A surface built from β-strands and loops poses a mixed chemical problem for an antibody. Nonpolar side chains lie among charged groups and exposed backbone, so a binder has to cover the greasy parts while replacing the hydrogen bonds to water that the polar parts give up. The target here is a fibronectin type-III domain of human interleukin-27 subunit beta, and the binder is an antibody Fv.

Target sequence: PPAALTLPRVQCRASRYPIAVDCSWTLPPAPNSTSPVSFIATYRLGMAARGHSWPCLQQTPTSTSCTITDVQLFSMAPYVLNVTAVHPWGSSSSFVPFITEHIIKPD

Starting Fv: VH: QVQLQQSGAELMKPGASVKISCKSTGYTFIIYFDEWIKQRPGHGLEWIGEIIPVIGNANYNEKFKGKATFTADTSSNTAYMQLSSLTFEDSAVYYCARLPLRVYYGAIYYWGQGTSVTVSS VL: DIVMTQSPSSLSASLGGRVTITCKASQDAGKHRGWYQHRPGKGPRLLIHYNSKLQPGIPSRFSGGGSGRDYSFNISNLEPEDIATYYCLQEFTEWTFGGGTKLEIK

Predicted structure:
Amino acid sequence: PPAALTLPRVQCRASRYPIAVDCSWTLPPAPNSTSPVSFIATYRLGMAARGHSWPCLQQTPTSTSCTITDVQLFSMAPYVLNVTAVHPWGSSSSFVPFITEHIIKPD
Amino acid sequence: QVQLQQSGAELMKPGASVKISCKSTGYTFIIYFDEWIKQRPGHGLEWIGEIIPVIGNANYNEKFKGKATFTADTSSNTAYMQLSSLTFEDSAVYYCARLPLRVYYGAIYYWGQGTSVTVSS
Amino acid sequence: DIVMTQSPSSLSASLGGRVTITCKASQDAGKHRGWYQHRPGKGPRLLIHYNSKLQPGIPSRFSGGGSGRDYSFNISNLEPEDIATYYCLQEFTEWTFGGGTKLEIK
Repeated sequence: PPAALTLPRVQCRASRYPIAVDCSWTLPPAPNSTSPVSFIATYRLGMAARGHSWPCLQQTPTSTSCTITDVQLFSMAPYVLNVTAVHPWGSSSSFVPFITEHIIKPD
Repeated sequence: QVQLQQSGAELMKPGASVKISCKSTGYTFIIYFDEWIKQRPGHGLEWIGEIIPVIGNANYNEKFKGKATFTADTSSNTAYMQLSSLTFEDSAVYYCARLPLRVYYGAIYYWGQGTSVTVSS
Repeated sequence: DIVMTQSPSSLSASLGGRVTITCKASQDAGKHRGWYQHRPGKGPRLLIHYNSKLQPGIPSRFSGGGSGRDYSFNISNLEPEDIATYYCLQEFTEWTFGGGTKLEIK
């Protein structure tokens, strides 16, 4: 491969709690790479993040943000967001655990 | 109309392996979950697991770890499930289902017609 | 793991009538629950998703709902095509299905 894969640096905030959780990321540039990058954002619920994965809604495949719109109220359930940067030769993933009630930002 | 076409019925002996395919017609999925479900009479429906073919990430129900293996051929828009070391309890109808990960198409599952696997001596 | 206890296991009803199927979860699964129809010789068909949302193309005579751990599913104006086994589902963790309800129409 032309360069080592870099990991997305992800942040999530429950700025619209309980309606939504908004997540965003940056991808550090890889040396000697001009290839386009797309992202796949998914999440899992529950202990040890086992179970069915759900989409974190992106506007386009190249968006650097996504929204979780079906937040379970007052659950204290752990979420794990997975953001995967997809290159023609490979992919890299960041796993970001959070509890929505812990990432609420007061106004 | 979008349809998922699964491979045909299989008659198998105990200890063998079988590979079931799931291919789209009428729509080319690019970024999606491919889900696998087992339906055995008297035992209801069971979720086997899922794969995201474009990245190869698979997630298995603990009950099926070691039994089921998911693979995919993205160029042919086909996903596969292999069942190993078949026993009589693996006799069932197996379904695939897909959820596209595009924002404007989310939350709609498309289902295959099912593949019957019969394990007998 | 979340156990889904579905009742009744079978029922019989008249054409044009109404039936109710219930499902109780061992833990609250929030809105991550739904209902499936499985007719013999056909693939399963998702009827209700995310607690009470009808899937595209599903007649409004099918409905679902409930709160907490208690889920309900109703079919009104029963038609011959409704002869099937119906399953509740939770998707909060690993998918787990109820035991099914076999519906007969007299």

Nothing here is measured in the lab: every structure is predicted, and every effect is called from a model's assessment of the interface. Numbering runs sequentially along each chain and follows no antibody scheme. Binder residues carry VH or VL, and residues without a prefix belong to the target. Each step makes one or two replacements in the template, the best design so far, and is compared with it. The first template is the starting Fv, which the model cannot place on the target with confidence.

The first step pairs VH I55F in CDR-H2 with VL Y50K in CDR-L2, and the result is less likely to bind, by the model. One site gains an aromatic ring while the other trades a ring for a positive charge. Neither design docks reliably, so no contact explains the drop, and both replacements are discarded.

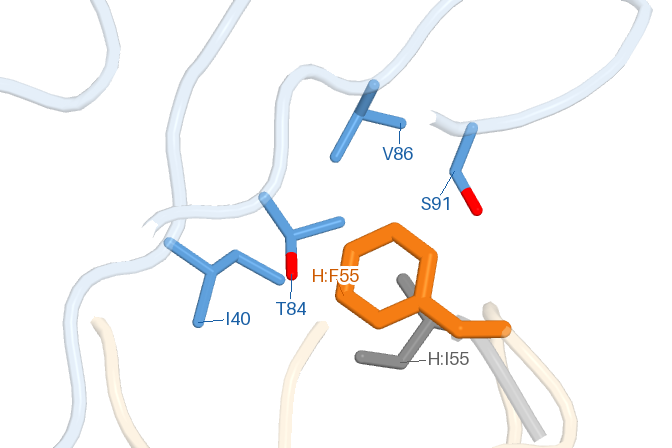
VH I55F with target I40, T84, V86 and S91; in the close-ups the old side chain is gray, the new one orange and the target's residues blue. The close-ups each come from a single predicted structure, whose polar contacts are dashed; the text counts only contacts that most of the models share.

With VH E50R in CDR-H2 and VH L101Y in CDR-H3, the model again finds binding less likely. The pair reverses a charge and swaps a branched aliphatic side chain for a phenol. The placement remains uncertain and the two effects cannot be separated. The template stands.

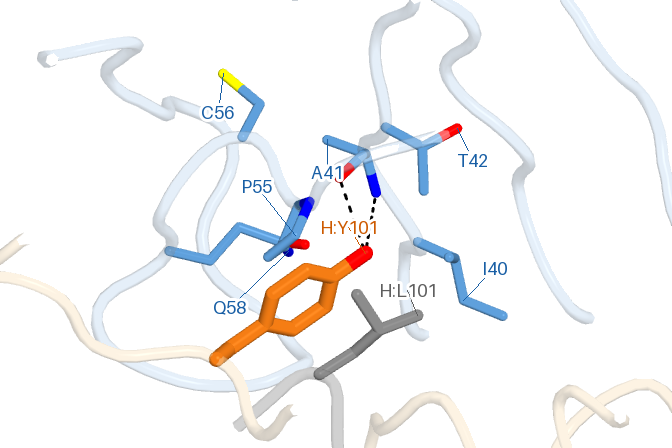
VH L101Y with target I40, T42, P55 and Q58.

VH L101I alone leaves the predicted chance of binding about the same. The isomer moves the branch point closer to the backbone, and it is modelled against I40, where the leucine had no dependable position. That nonpolar contact brings no clear advantage, so leucine stays.

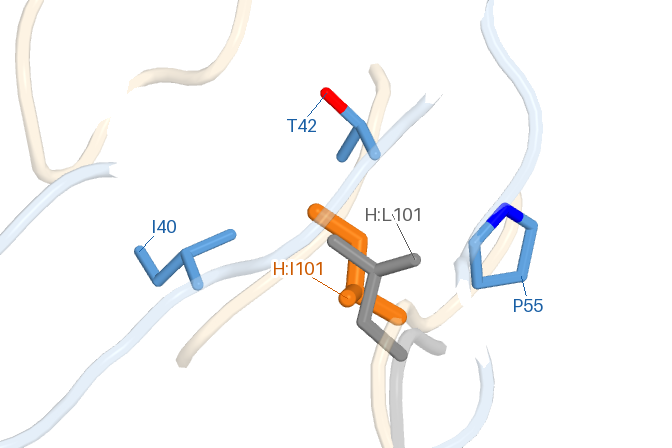
VH L101I with target I40, T42 and P55.

VL G30P, in CDR-L1, makes the Fv less likely to bind, by the model. There is no trustworthy complex to inspect on either side of the change. Proline restricts the backbone far more than glycine and may deny the loop a shape it needs, though that is only an inference. Glycine is retained.

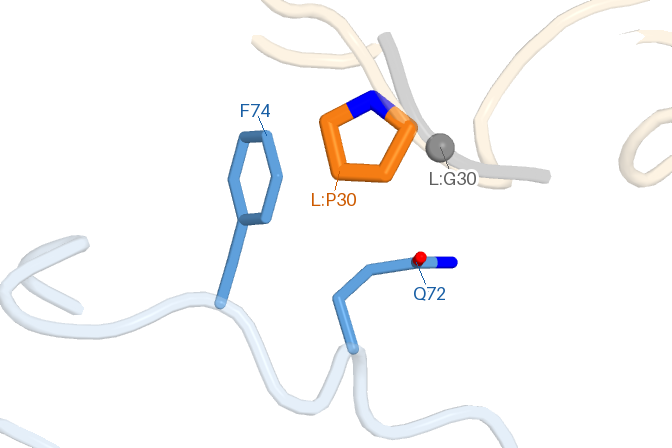
VL G30P with target Q72 and F74.

Combining VH F33T in CDR-H1 with VL E91S in CDR-L3 lowers the modelled likelihood of binding. Both side chains shrink to small alcohols, removing a ring and a carboxylate. With the docking still unresolved, neither loss can be singled out, and the pair is dropped.

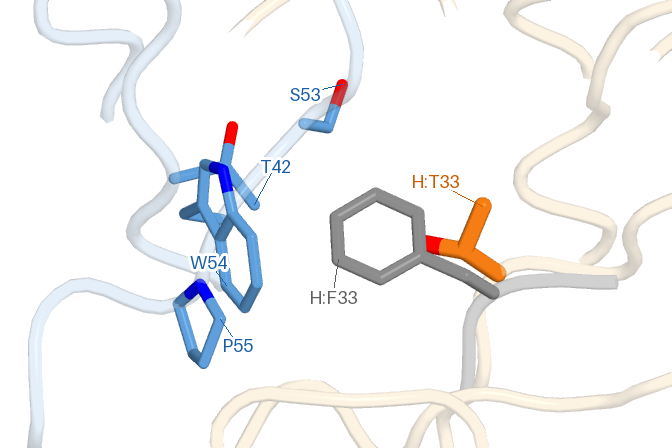
VH F33T with target T42, S53, W54 and P55.

VH Y109H in CDR-H3, together with VL Y50I, makes little difference to the prediction. Two tyrosines give way to a smaller polar ring and an aliphatic group, and neither position acquires a reliable partner. A tie between such uncertain complexes says little about either site, and the template is unchanged.

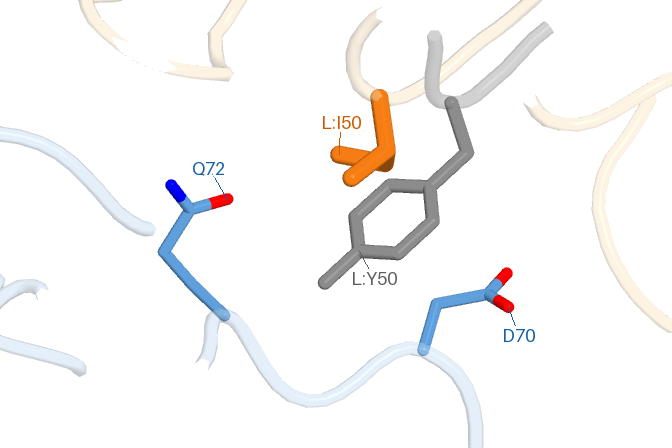
VL Y50I with target D70 and Q72, the old binder laid onto the new pose.

After VL E91G, the design is less likely to bind, by the model. Contacts offer no explanation, since the Fv still has no settled position. This step does isolate the glutamate, suggesting that its side chain, or the backbone restraint lost with glycine, is useful to CDR-L3. The glutamate stays.

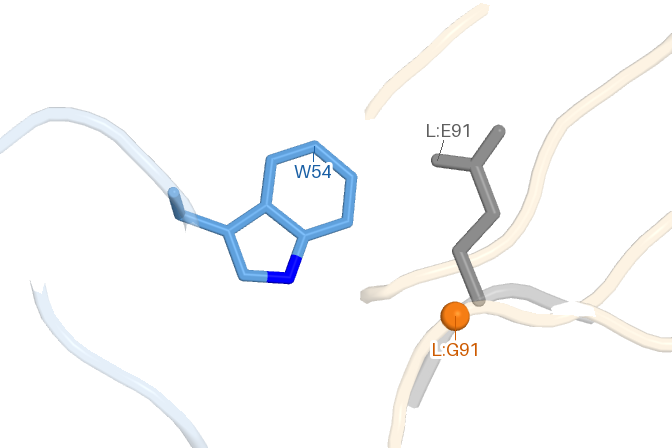
VL E91G with target W54.

VH V54M and VH N59K, both in CDR-H2, yield a design that the model considers less likely to bind. Both side chains become longer and more flexible, and one adds a positive charge. No dependable docking emerges to show which matters, and neither is kept.

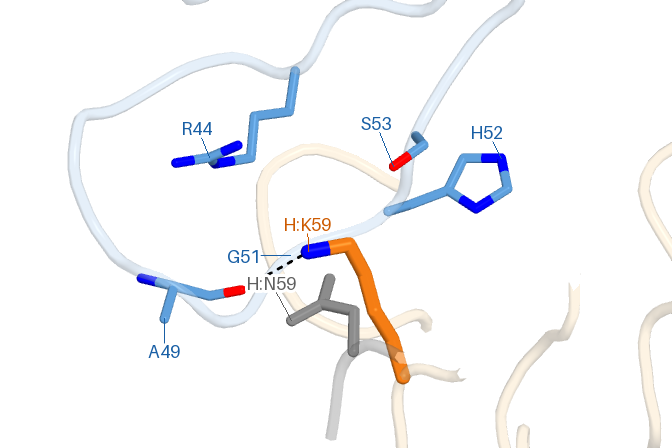
VH N59K with target R44, G51, H52 and S53.

VH I30N, in CDR-H1, makes the Fv more likely to bind, by the model. The complex now has a defined arrangement, yet the asparagine makes no persistent contact with the target, so direct interactions do not account for the gain. A polar amide may suit an exposed position better than isoleucine, or may favor a different loop shape. This design becomes the template.

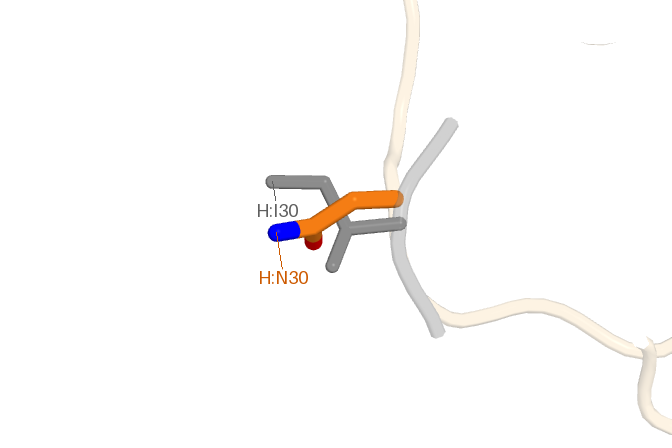
VH I30N, with no target residue near enough to be drawn.

VL E91S with VL W95A, both in CDR-L3, leaves the design far less likely to bind, by the model. In the template, VL E91 rests against W54, while VL W95 both lies against H52 and hydrogen-bonds to it. Shortening the two side chains plausibly removes the support for these target rings, and the model can no longer place the Fv reliably. The share of each replacement is unknown, and both are rejected.

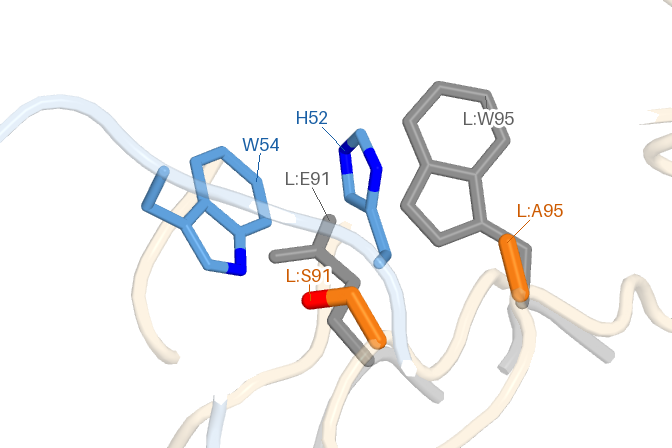
VL E91S and VL W95A with target H52 and W54.

The model rates binding as more likely with VL H32R in CDR-L1 and VL Y50F. The histidine touched only L45. Arginine keeps that contact, extends along Y43 and W54, and hydrogen-bonds to Y43 and the backbone of D70. Its long chain and flat guanidinium seem well matched to a patch of aromatic rings and oxygen acceptors. VL Y50F, meanwhile, gives up the tyrosine's hydrogen bonds to the backbone of D70, V71 and Q72, but the ring still sits against D70. The new contacts point toward the arginine, although this step cannot apportion the credit. Both replacements enter the template.

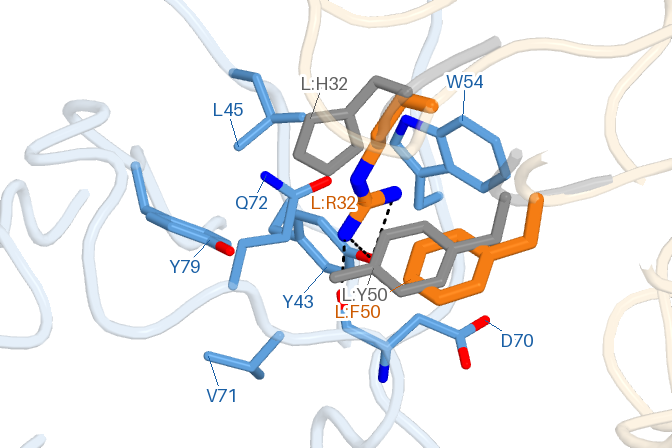
VL H32R and VL Y50F with target Y43, L45, W54, D70, V71 and Q72.

VL H49M in the framework, paired with VL W95H, sharply reduces the predicted likelihood of binding. VL H49 had been lying against W54, and VL W95 supplied both surface and a hydrogen bond to H52. Methionine has no ring, histidine is much smaller than tryptophan, and the defined docking disappears. This is another loss involving the binder's partners for H52 and W54, again without isolating one. The template keeps both original residues.

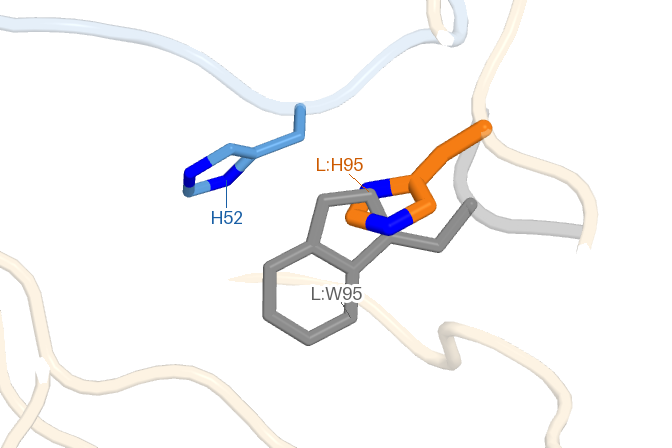
VL W95H with target H52.

With VH I52Y in CDR-H2 and VL E91L, the Fv is much less likely to bind, by the model. Beforehand, the isoleucine only grazes T42 and the glutamate meets W54; afterward, no placement is reliable. Tyrosine may be too bulky, or leucine may fail to stand in for the glutamate's polar end. Neither is carried forward.

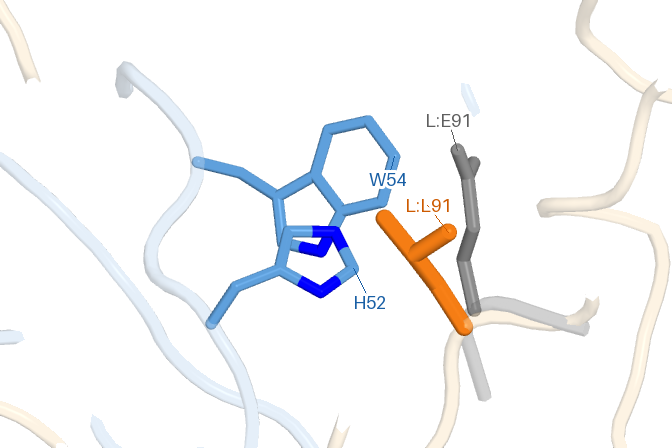
VL E91L with target H52 and W54, the variant laid onto the earlier design's pose.

VH L101F is about as likely to bind as the template, by the model. Leucine contacts P55, and the larger ring reaches I40 and T42 as well. As with isoleucine earlier, a different hydrophobic shape is tolerated without being rewarded, so added contact need not mean a better design. Leucine remains.

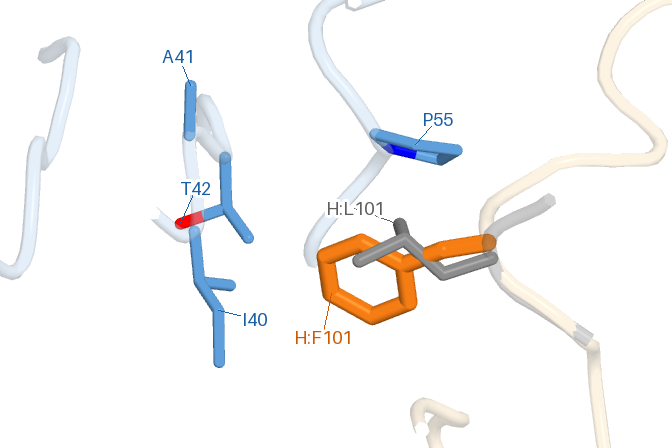
VH L101F with target I40, T42 and P55.

VH R102L, the next position along CDR-H3, raises the modelled likelihood of binding. Arginine touched only P61, whereas leucine fits against Q58, T60 and P61. This target stretch is uncharged and offers no salt bridge, so a compact nonpolar side chain probably settles on it more easily. Its neighbor VH V103 gains a backbone-to-backbone hydrogen bond with Q58 and a contact with Q59, and VH I52 now meets I40. The leucine joins the template.

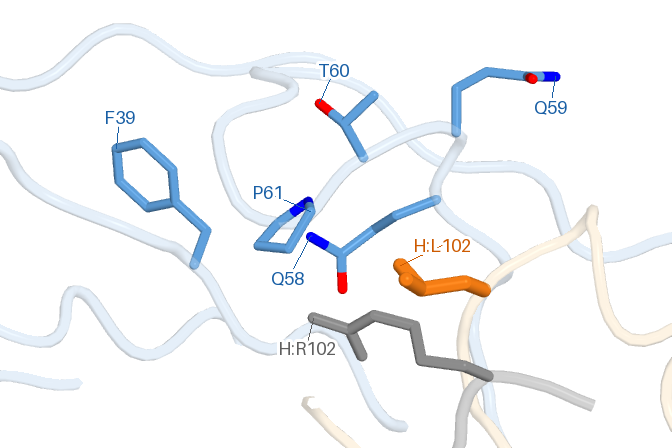
VH R102L with target Q58, Q59, T60 and P61.

VH F29S and VH I31T, both in CDR-H1, give a design that is more likely to bind, by the model. Locally little changes: serine just brushes P61 where phenylalanine had no lasting contact, and threonine keeps the isoleucine's contact with I40. Farther away, VH E50 gains a salt bridge with R44, VH V54 reaches V86 and VH L101 reaches T42, while VH F33 leaves P55 and VH I55 leaves I40. A smaller, more polar CDR-H1 may let the heavy chain seat differently. The two replacements are adopted together, their separate effects unknown.

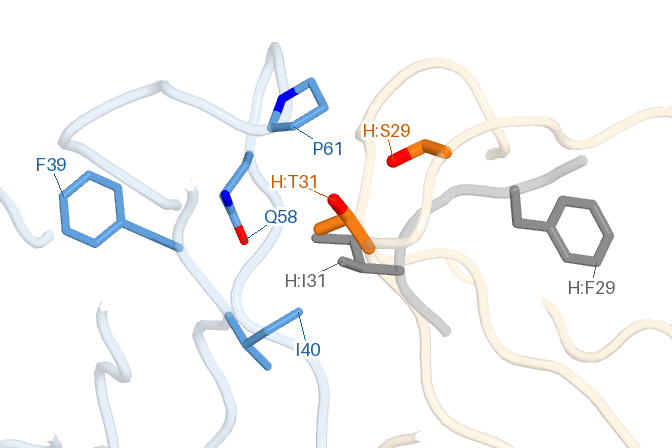
VH I31T and VH F29S with target F39, I40, Q58 and P61.

Under VH N57T in CDR-H2 and VL T93H in CDR-L3, binding becomes less likely, by the model. VH position 57 makes no stable target contact with either residue, and VL position 93 keeps its backbone hydrogen bond to H52. The surroundings shift, however. H52 gains hydrogen bonds from VH E35, VH E50 and VH Y109 but loses its packing and backbone hydrogen bond with VL E91, and VH V54 loses V86. The new bonds apparently do not make up for the disturbed fit, and the template stands.

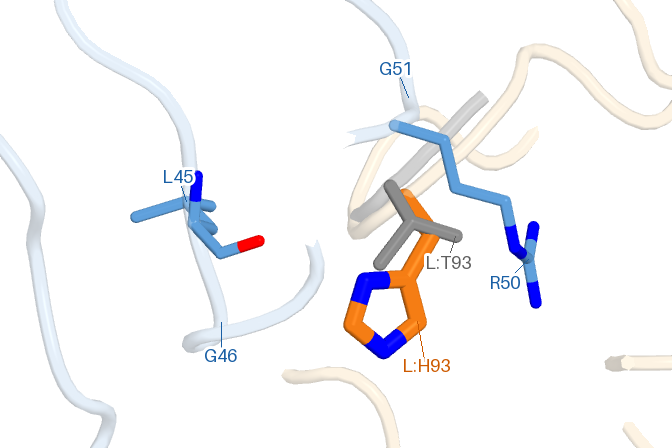
VL T93H with target L45, G46, R50 and G51.

VH I52R has no clear effect on the predicted chance of binding. Isoleucine's nonpolar contact with I40 is exchanged for an arginine hydrogen bond to T42, and VH T31 moves from I40 to P61. The trade appears roughly even, so isoleucine is kept.

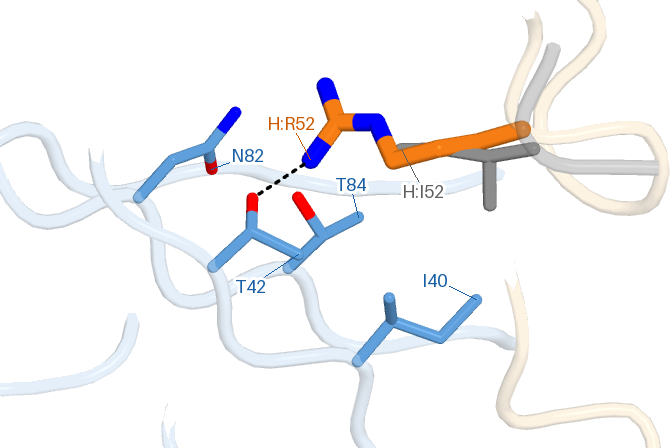
VH I52R with target I40, T42, N82 and T84.

The best design overall carries VH F29S, I30N, I31T and R102L with VL H32R and Y50F. It is far more likely to bind than the starting Fv, by the model, and its predicted interface is confident.

Final Fv: VH: QVQLQQSGAELMKPGASVKISCKSTGYTSNTYFDEWIKQRPGHGLEWIGEIIPVIGNANYNEKFKGKATFTADTSSNTAYMQLSSLTFEDSAVYYCARLPLLVYYGAIYYWGQGTSVTVSS VL: DIVMTQSPSSLSASLGGRVTITCKASQDAGKRRGWYQHRPGKGPRLLIHFNSKLQPGIPSRFSGGGSGRDYSFNISNLEPEDIATYYCLQEFTEWTFGGGTKLEIK

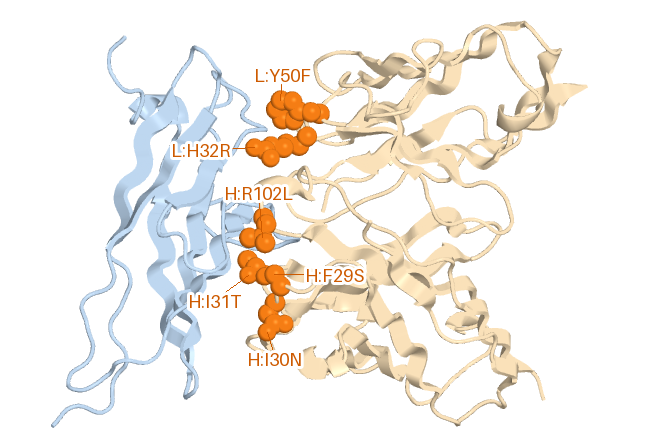
The final complex, with the target in pale blue, the binder in pale orange and the side chains that differ from the start as orange spheres.

The predictions favor a binder that surrounds target H52 and W54 with rings and polar partners. VL W95, VL E91 and the backbone of VL T93 hold H52, while VH F33, VL H49 and VL E91 meet W54. Beside them, arginine at VL 32 lies along Y43, L45 and W54 and hydrogen-bonds to Y43, Y79 and the D70 backbone, with VL F50 covering D70 to Q72. Complementary charges sit at VH E50, opposite R44, and VL K53, opposite D70.

On the heavy-chain side, the model favors nonpolar residues at VH 101 to 103 along the target's P55 to P61 stretch, especially leucine over arginine at VH 102, with backbone hydrogen bonds to Q58. Small polar residues are preferred across VH 29 to 31, while VH 52 and VH 101 allow some variety. The changes to avoid are proline at VL 30, glycine at VL 91 and replacements of the rings and glutamate around H52 and W54, bearing in mind that most of that last evidence comes from paired replacements.